# Antibody Fv designs against the B30.2/SPRY domain of stonustoxin subunit beta

Target, the B30.2/SPRY domain of *Synanceia horrida* stonustoxin subunit beta: YMPGVESIKDRRELQWYDCELTLDPETAHQVLTLSEGNKKAVSGNTKSPTDHLEKFSHFQQVMCTKGLSGRHYWELEWSGYVGAGVTYKGIGRKTSTSDSSLGKNEKSWLFEYSTKSGYQQIHNSKKTRVTVSSTGFKLLGVYLDWPAGTLSFYMVNKAWVTHLHTFHTKFNEAVYPAFLIGDAQQKVNGQIKLL

Starting Fv, with its heavy (HC) and light (LC) chains each numbered sequentially: VH: EVKLVESGGGLVQPGGSLRLACATSGFTIGSYLMSWVRQPPGKALEWLGFIRTKSNDDTTEYSASVKGRFTISRDNSQSSLYLQMNTLRAEDSATYYCARGKIRHEPAFAYWGQGTLVTVSA VL: DIVMTQSPSSLAVSAGEKVTMNCKSSQSLQLEHIPKNLLAWYQQKPGQSPKLLIYWASKRDSGVPDRFTGSGSGTDFALTISSVQAEDLAVYYCKQDYDGATFGGGTKLEIK

Predicted structure:
Amino acid sequence: YMPGVESIKDRRELQWYDCELTLDPETAHQVLTLSEGNKKAVSGNTKSPTDHLEKFSHFQQVMCTKGLSGRHYWELEWSGYVGAGVTYKGIGRKTSTSDSSLGKNEKSWLFEYSTKSGYQQIHNSKKTRVTVSSTGFKLLGVYLDWPAGTLSFYMVNKAWVTHLHTFHTKFNEAVYPAFLIGDAQQKVNGQIKLL
Amino acid sequence: EVKLVESGGGLVQPGGSLRLACATSGFTIGSYLMSWVRQPPGKALEWLGFIRTKSNDDTTEYSASVKGRFTISRDNSQSSLYLQMNTLRAEDSATYYCARGKIRHEPAFAYWGQGTLVTVSA
Amino acid sequence: DIVMTQSPSSLAVSAGEKVTMNCKSSQSLQLEHIPKNLLAWYQQKPGQSPKLLIYWASKRDSGVPDRFTGSGSGTDFALTISSVQAEDLAVYYCKQDYDGATFGGGTKLEIK
Repeated sequence: YMPGVESIKDRRELQWYDCELTLDPETAHQVLTLSEGNKKAVSGNTKSPTDHLEKFSHFQQVMCTKGLSGRHYWELEWSGYVGAGVTYKGIGRKTSTSDSSLGKNEKSWLFEYSTKSGYQQIHNSKKTRVTVSSTGFKLLGVYLDWPAGTLSFYMVNKAWVTHLHTFHTKFNEAVYPAFLIGDAQQKVNGQIKLL
Repeated sequence: EVKLVESGGGLVQPGGSLRLACATSGFTIGSYLMSWVRQPPGKALEWLGFIRTKSNDDTTEYSASVKGRFTISRDNSQSSLYLQMNTLRAEDSATYYCARGKIRHEPAFAYWGQGTLVTVSA
Repeated sequence: DIVMTQSPSSLAVSAGEKVTMNCKSSQSLQLEHIPKNLLAWYQQKPGQSPKLLIYWASKRDSGVPDRFTGSGSGTDFALTISSVQAEDLAVYYCKQDYDGATFGGGTKLEIK
């Protein structure tokens, strides 16, 4: 447990737990294009890979390959309509229901940006607005403390971080970093790039 | 296997310039903090400066002894780290090492080259 | 600028003896929210490049023998070799990793 996650301002304190992640193409929704060694995902293209048991079929989502159960920190560049968070492996893949949607079930936790709603944190379908006062927010930091049951989100600006939100929970399984990218129903695109 | 190999050392006159290179392999050079360290003959190690990772915008820091005279850069396409040394002085004579951190963003240097000798003499 | 002071400048011991060498920094090397100290120890054997022994004040690098122990916090740190061996003949450097980097002046260990 690292007390004071809400007061951390030195990016270096989070980077101590740096974690190298890659996106898992076997989980990626068909409209997501993965590139740059599976570190970048972009929505809205016409190509679809072969269907796979692990792919998200309805929501434009992708998981990373690594399940985590310690203290880990990762950063991503992002633009457009995106969400970032973690999920248990057993999240639904094929339905159009909340069981398959990041943040809308007991198995997943999401920090999301949309032009409609702004920044929100979502768990078990409970949405709460997160105030972000910067116009240049392009780099998101995510800190998992699995033993302490916390998942924290930061706006990253050069050497500094600003705390945005912390989920408090009890994790029962390894968690996989996961992302929501774009929304075809709203006709909006998004992209992320893991650093 | 992580490897670092310095080159470009030699004899140079006071006031002259020299560019050292550190050829790297076995890792993505922009993913780790990298540094130059020197050692005058028979003397202690002296940190000269480092360049941070790409995620830290490649920012550099330098020791007071070389700030303004030395510049660290890196070239991802050539997997190489460089030290440009200008306005050289006799006290810059040393073996120059390049080093890479054990941990991406920290200067705990687990990997070192063999060094290259620079002699500044009239 | 963080000043690093090592003591003693040199010492000589017999094989099998325990040695402790000290390193002091002019300011705390502990981050506010991380219970670790940004202090490293390096060994440099004659004619060789430096090798990392200890980082975060007390964490041994891979392959470093258990007889090497780093300790201390804040501004006062020590490296202890529990039973010195002939191959431990070297100069030992501490280095702060908190703001830029700064090596200490070194402690030369000789084996009688």

All structures and effects on binding described here are computed predictions, not measurements.

## CDR-L1, CDR-L2 and CDR-H2

Design 1, LC K36L in CDR-L1, is predicted to be strongly advantageous. The lysine packs against target W16 alone, whereas the leucine reaches both W16 and Y17. A compact, uncharged side chain probably suits these aromatic rings better than one ending in a charge. The pose also shifts: HC R52 and HC E61 meet target R12, the latter in a salt bridge, while LC I34 leaves W16 and LC Y98 loses its backbone hydrogen bond to R12. This design becomes the parent sequence.

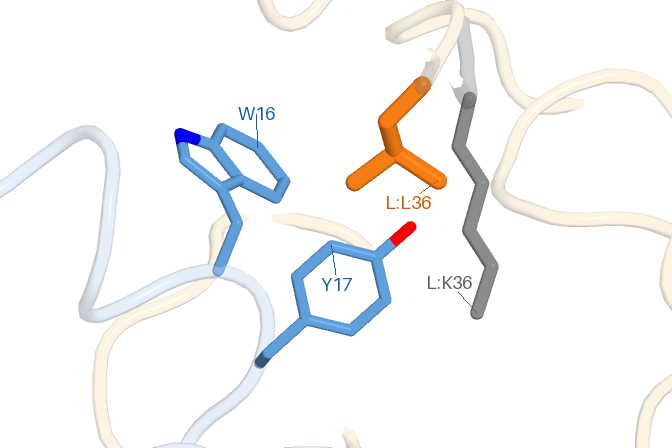
LC K36L beside target W16 and Y17, with the old binder laid onto the new pose, the old side chain in gray, the new one in orange and target residues in blue. In every panel, a dashed line is a polar contact in that particular model; the text goes by what most predictions agree on, which may be fewer bonds.

Design 2 carries LC D61E in CDR-L2, which is predicted to be tolerated. Neither acid makes lasting contact with the target, so the extra methylene presumably has nothing to act on. The parent sequence is kept.

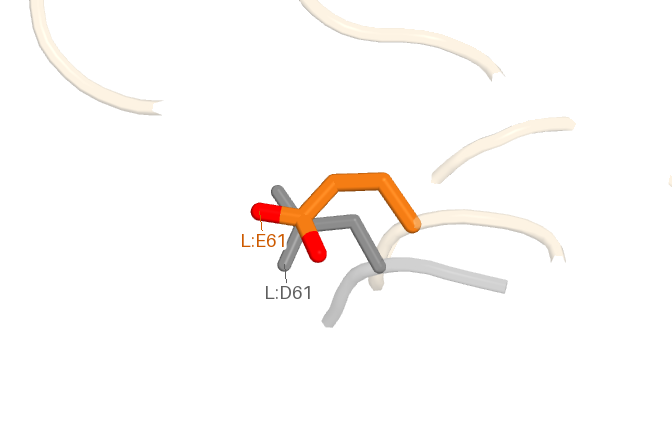
LC D61E, with no target residue near enough to be drawn.

With HC R52L in CDR-H2, design 3 leaves the modelled interface about as good as before. The arginine lies against target R12 despite their like charges, and leucine keeps that packing without the charge. The lack of any gain suggests that the repulsion costs little, and the mutation is not adopted.

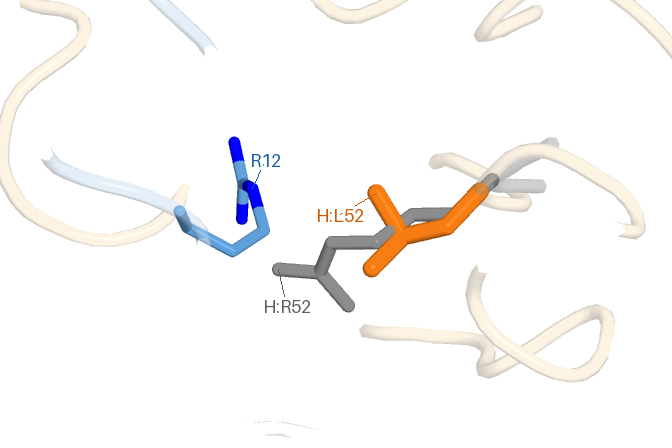
HC R52L beside target R12.

## CDR-L1 around target I8 and E13

Design 4 combines LC L31T and LC E32P, and the modelled interface improves. Threonine keeps the leucine's contact with target E13 but gives up W16. Proline packs against E13, which the glutamate only grazed. Removing an acid near another acid and stiffening the loop could both help, though neither mutation is tested alone. Elsewhere, HC R104 gains a salt bridge to target E20, while LC I34 loses its packing against E13 and L14. Both mutations enter the parent sequence.

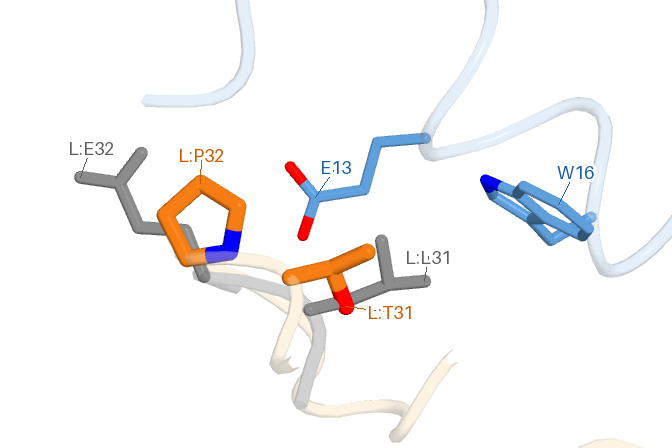
LC L31T and LC E32P beside target E13 and W16.

In design 5, LC P32G and LC H33Q are together predicted to be damaging. Glycine hardly reaches target E13. Glutamine retains the histidine's packing against target G4, S7 and I8 and its backbone hydrogen bond to E13, but loses the side-chain hydrogen bond and packing there. LC T31 also comes away from E13. A looser loop with a weaker hold on this glutamate is a plausible cause, and the pair is discarded.

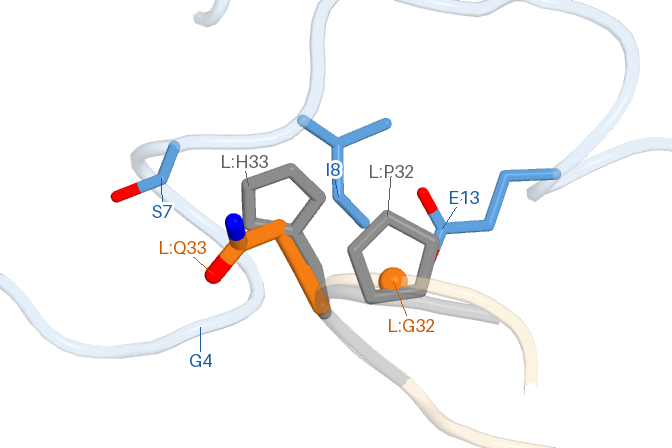
LC H33Q and LC P32G beside target G4, S7, I8 and E13.

Design 6 introduces HC S55D, LC T31L and LC I34F, a set predicted to be advantageous. The phenylalanine keeps the isoleucine's contacts with target I8, Y17 and Y143 and adds packing against E13 and L14, giving up V5 and a backbone hydrogen bond to E13. Its ring appears well suited to this largely hydrophobic patch. The restored LC L31 again touches target W16, and HC D55 adds packing against target L195 while preserving the backbone hydrogen bond to R11. Nearby, LC H33 gains a hydrogen bond to target S7, and LC P35 meets M2. The credit cannot be divided, and all three mutations pass into the parent sequence.

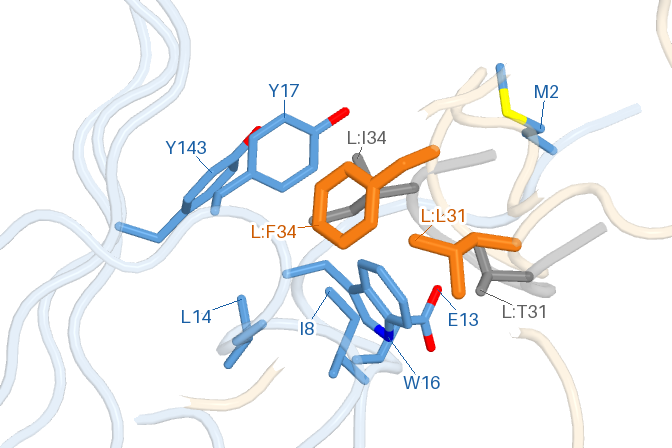
LC I34F and LC T31L beside target M2, I8, E13, L14, W16, Y17 and Y143.

The modelled interface deteriorates sharply in design 7, which pairs LC F34Y with LC L38A. Tyrosine touches the same target residues as phenylalanine, and alanine still meets target W16, so the contacts at these positions explain little. A hydroxyl in a nonpolar site and thinner cover over W16 are possible costs. Elsewhere, HC R104 loses its salt bridge to target E20, HC D55 leaves L195, and LC L31 leaves E13. Neither mutation is kept.

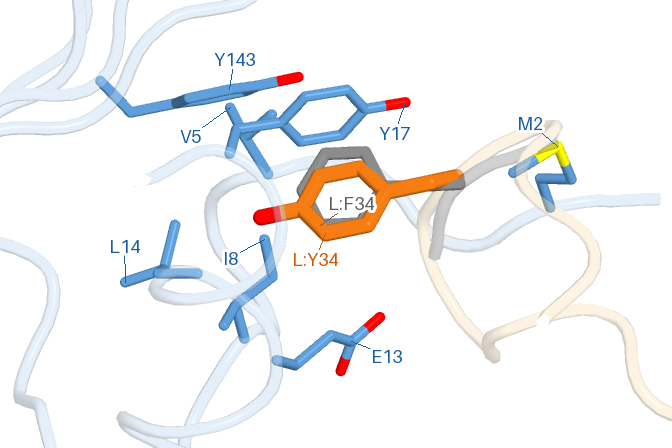
LC F34Y beside target M2, V5, I8, E13, L14, Y17 and Y143.

## CDR-L1 and the heavy-chain loops

Design 8, with HC T59I and LC L36F, is predicted to be severely damaging. HC position 59, in CDR-H2, has no stable contact with the target in either form. At LC position 36, phenylalanine loses the leucine's packing against both target W16 and Y17, perhaps because the ring does not fit there. The loop's contacts rearrange, with LC F34 leaving target I8 and meeting W16, and the salt bridge from HC R104 to E20 breaks. The parent sequence stands.

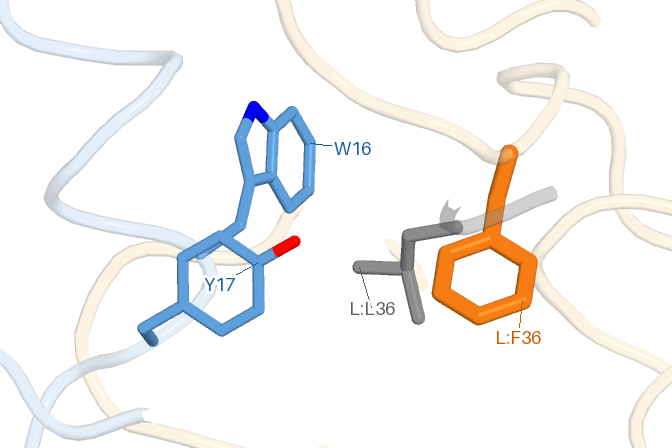
LC L36F beside target W16 and Y17.

When LC H33F and LC P35G are combined in design 9, the modelled interface deteriorates greatly. Phenylalanine still lies against target I8 and E13, but its ring cannot reproduce the histidine's side-chain hydrogen bonds to S7 and E13. Glycine abandons the proline's packing against target M2 and R71 and may also loosen the loop. HC N56 loses its hydrogen bond to target Q15, and HC R104 its salt bridge to E20. The pair is not carried forward.

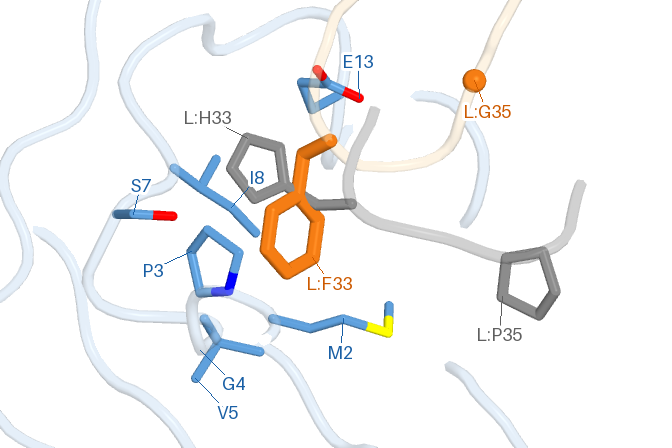
LC H33F and LC P35G beside target M2, P3, G4, V5, S7, I8 and E13.

Design 10 joins HC E106D in CDR-H3 with LC F34I and is predicted to be damaging. The shorter acid still packs against target W16. Isoleucine regains a backbone hydrogen bond to target E13 but does not reach Y143, and the heavy chain's contacts from D55 to L195 and from R104 to E20 are lost. The result is consistent with phenylalanine filling its site better, although the second mutation prevents a firm assignment. The parent sequence remains in place.

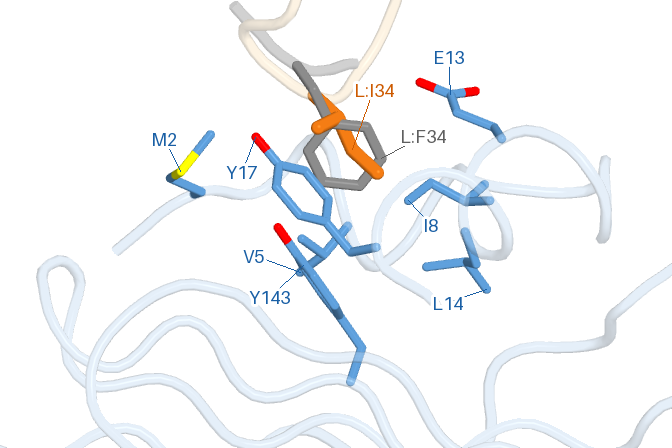
LC F34I beside target M2, V5, I8, E13, L14, Y17 and Y143.

HC D55E and LC L31Y make up design 11, in which the modelled interface deteriorates. The glutamate retains the contacts with target R11 and L195, but its greater length brings its charge close to target E75. Tyrosine keeps the leucine's packing and adds a hydrogen bond to target W16, yet LC P32 loses its packing against E13, LC H33 its backbone bond to E13, and LC F34 its contact with L14. Repulsion, a displaced loop or both may outweigh the new bond, and the mutations are dropped.

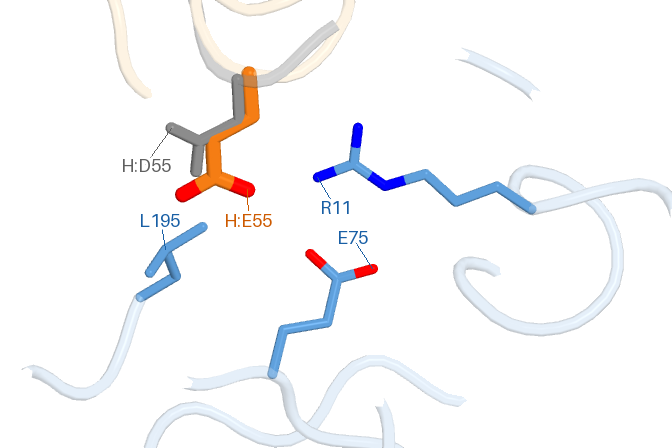
HC D55E beside target R11, E75 and L195.

Design 12 contains HC D57T and LC L36Y, together predicted to be highly damaging. HC position 57, in CDR-H2, stays clear of the target. Like phenylalanine in design 8, tyrosine at LC position 36 loses contact with target W16 and Y17. Again LC F34 meets W16, LC P32 leaves E13, and the salt bridge from HC R104 to E20 disappears. The repeated pattern suggests that this site accommodates aromatic rings poorly. The parent sequence is unchanged.

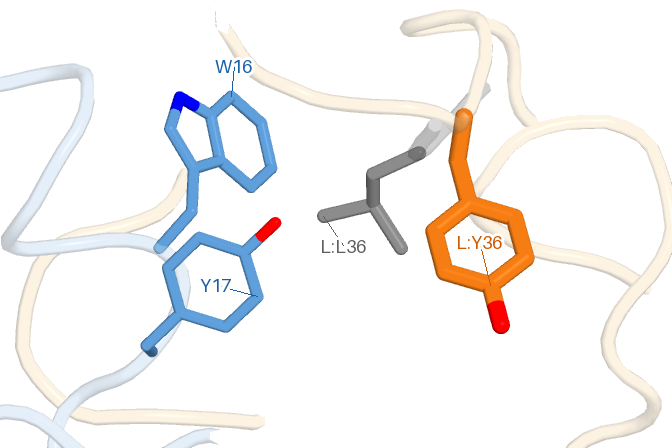
LC L36Y beside target W16 and Y17.

Design 13 makes LC F34Y alone, and the modelled interface deteriorates markedly. The ring still touches target I8, E13, Y17 and Y143 but loses L14, and HC R104 loses its salt bridge to E20. The added hydroxyl gains no hydrogen bond to the target, so it may be crowded or partly buried without a partner. This mutation is thus enough to produce a loss like that of design 7, leaving the effect of LC L38A unresolved. Phenylalanine is retained.

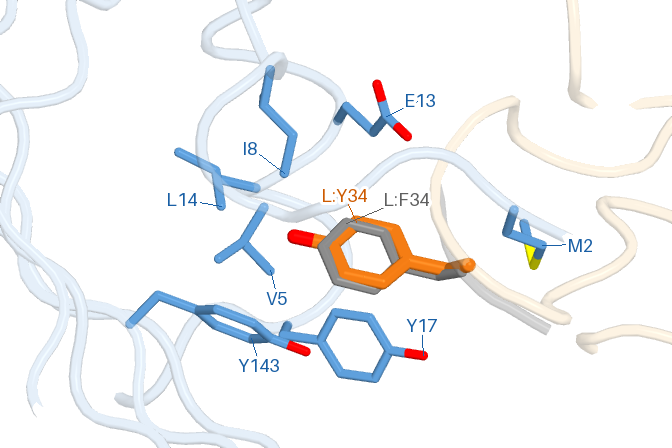
LC F34Y beside target M2, V5, I8, E13, L14, Y17 and Y143.

## The surface around target R12, Q15 and W16

In design 14, HC E106A with LC L36Y is predicted to be damaging. Alanine keeps the glutamate's contact with target W16, while tyrosine once more loses W16 and Y17. LC L31 also leaves W16, and LC P32 leaves E13. The decline is smaller than in design 12, but the accompanying mutations differ, so this does not establish a benefit from the alanine. Neither mutation is adopted.

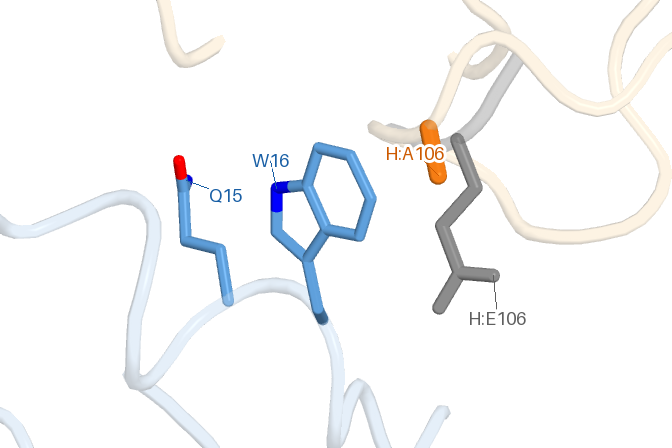
HC E106A beside target Q15 and W16.

The modelled interface deteriorates in design 15, which brings together HC R52D, HC H105R and LC L36I. The aspartate turns a like-charge contact with target R12 into a salt bridge. The new arginine in CDR-H3 forms a hydrogen bond to target Q15, but places its own positive charge near R12 and loses the histidine's packing against D18. Isoleucine holds target Y17 without W16, and HC E106 also leaves W16. The new polar contacts apparently fail to offset these costs, and the parent sequence is kept.

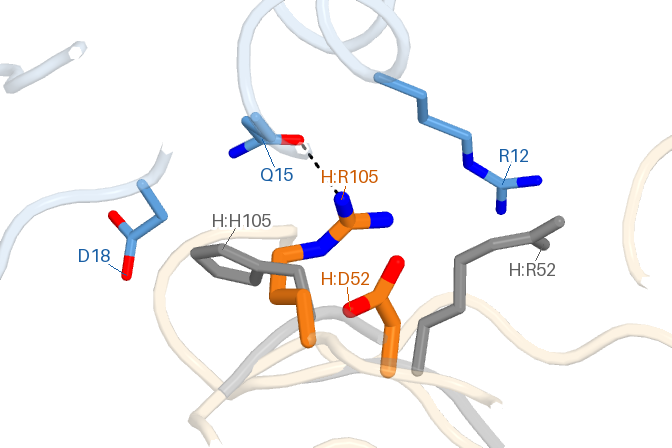
HC H105R and HC R52D beside target R12, Q15 and D18.

Design 16, comprising HC D55S, LC P32F and LC L38D, is predicted to be strongly damaging. Serine preserves the backbone hydrogen bond to target R11 but loses L195. Phenylalanine trades the proline's packing against target E13 for a backbone hydrogen bond to it and contact with P3. Aspartate replaces leucine against target W16, putting a charge beside the indole, and both LC L36 and LC D97 lose that ring. Poorer packing around W16 is a likely contributor, though none of the mutations is isolated. The set is discarded.

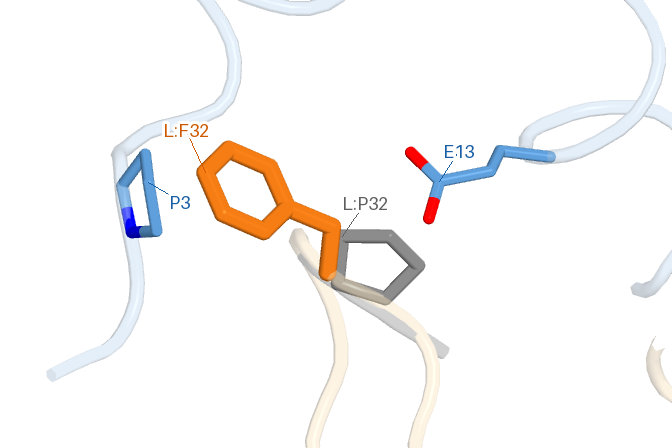
LC P32F beside target P3 and E13.

## The complex and what the target favors

Design 6 is the best overall, with a confidently modelled interface that is predicted to be far better than the starting one. It differs from the start by HC S55D, LC E32P, LC I34F and LC K36L.

Its sequence is: VH: EVKLVESGGGLVQPGGSLRLACATSGFTIGSYLMSWVRQPPGKALEWLGFIRTKDNDDTTEYSASVKGRFTISRDNSQSSLYLQMNTLRAEDSATYYCARGKIRHEPAFAYWGQGTLVTVSA VL: DIVMTQSPSSLAVSAGEKVTMNCKSSQSLQLPHFPLNLLAWYQQKPGQSPKLLIYWASKRDSGVPDRFTGSGSGTDFALTISSVQAEDLAVYYCKQDYDGATFGGGTKLEIK

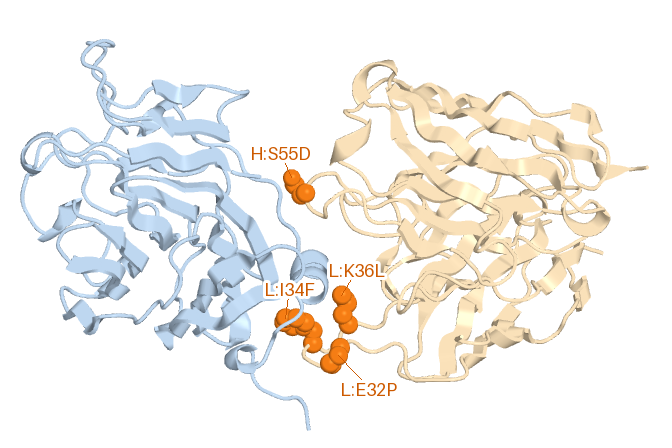
The whole final complex, with the target in pale blue, the binder in pale orange and side chains that differ from the start as orange spheres.

The predictions favor a CDR-L1 fitted closely to the helices near the start of the target domain. The clearest preferences, each supported by a single mutation, are leucine over lysine at LC 36, against target W16 and Y17, and phenylalanine over tyrosine at LC 34, among target I8, L14, Y17 and Y143. Evidence from combined mutations favors histidine at LC 33 for hydrogen bonds to target S7 and E13, prolines at LC 32 and 35, and leucine at LC 38 against W16. LC 31 carries leucine or threonine in the improved designs.

On the heavy chain, the predictions favor a short acid at HC 55 near target R11 and L195, histidine at HC 105 against Q15 and D18, and an arrangement that lets HC R104 pair with E20. That salt bridge is lost in many of the poorer designs, though it is never tested directly. HC R52L and LC D61E make little predicted difference.

The predictions argue most firmly against a hydroxyl on the ring at LC 34 and against aromatic residues at LC 36. More tentatively, they disfavor glycine in place of the loop's prolines, an acid at LC 38, and longer charged side chains that approach like charges at target E75 or R12.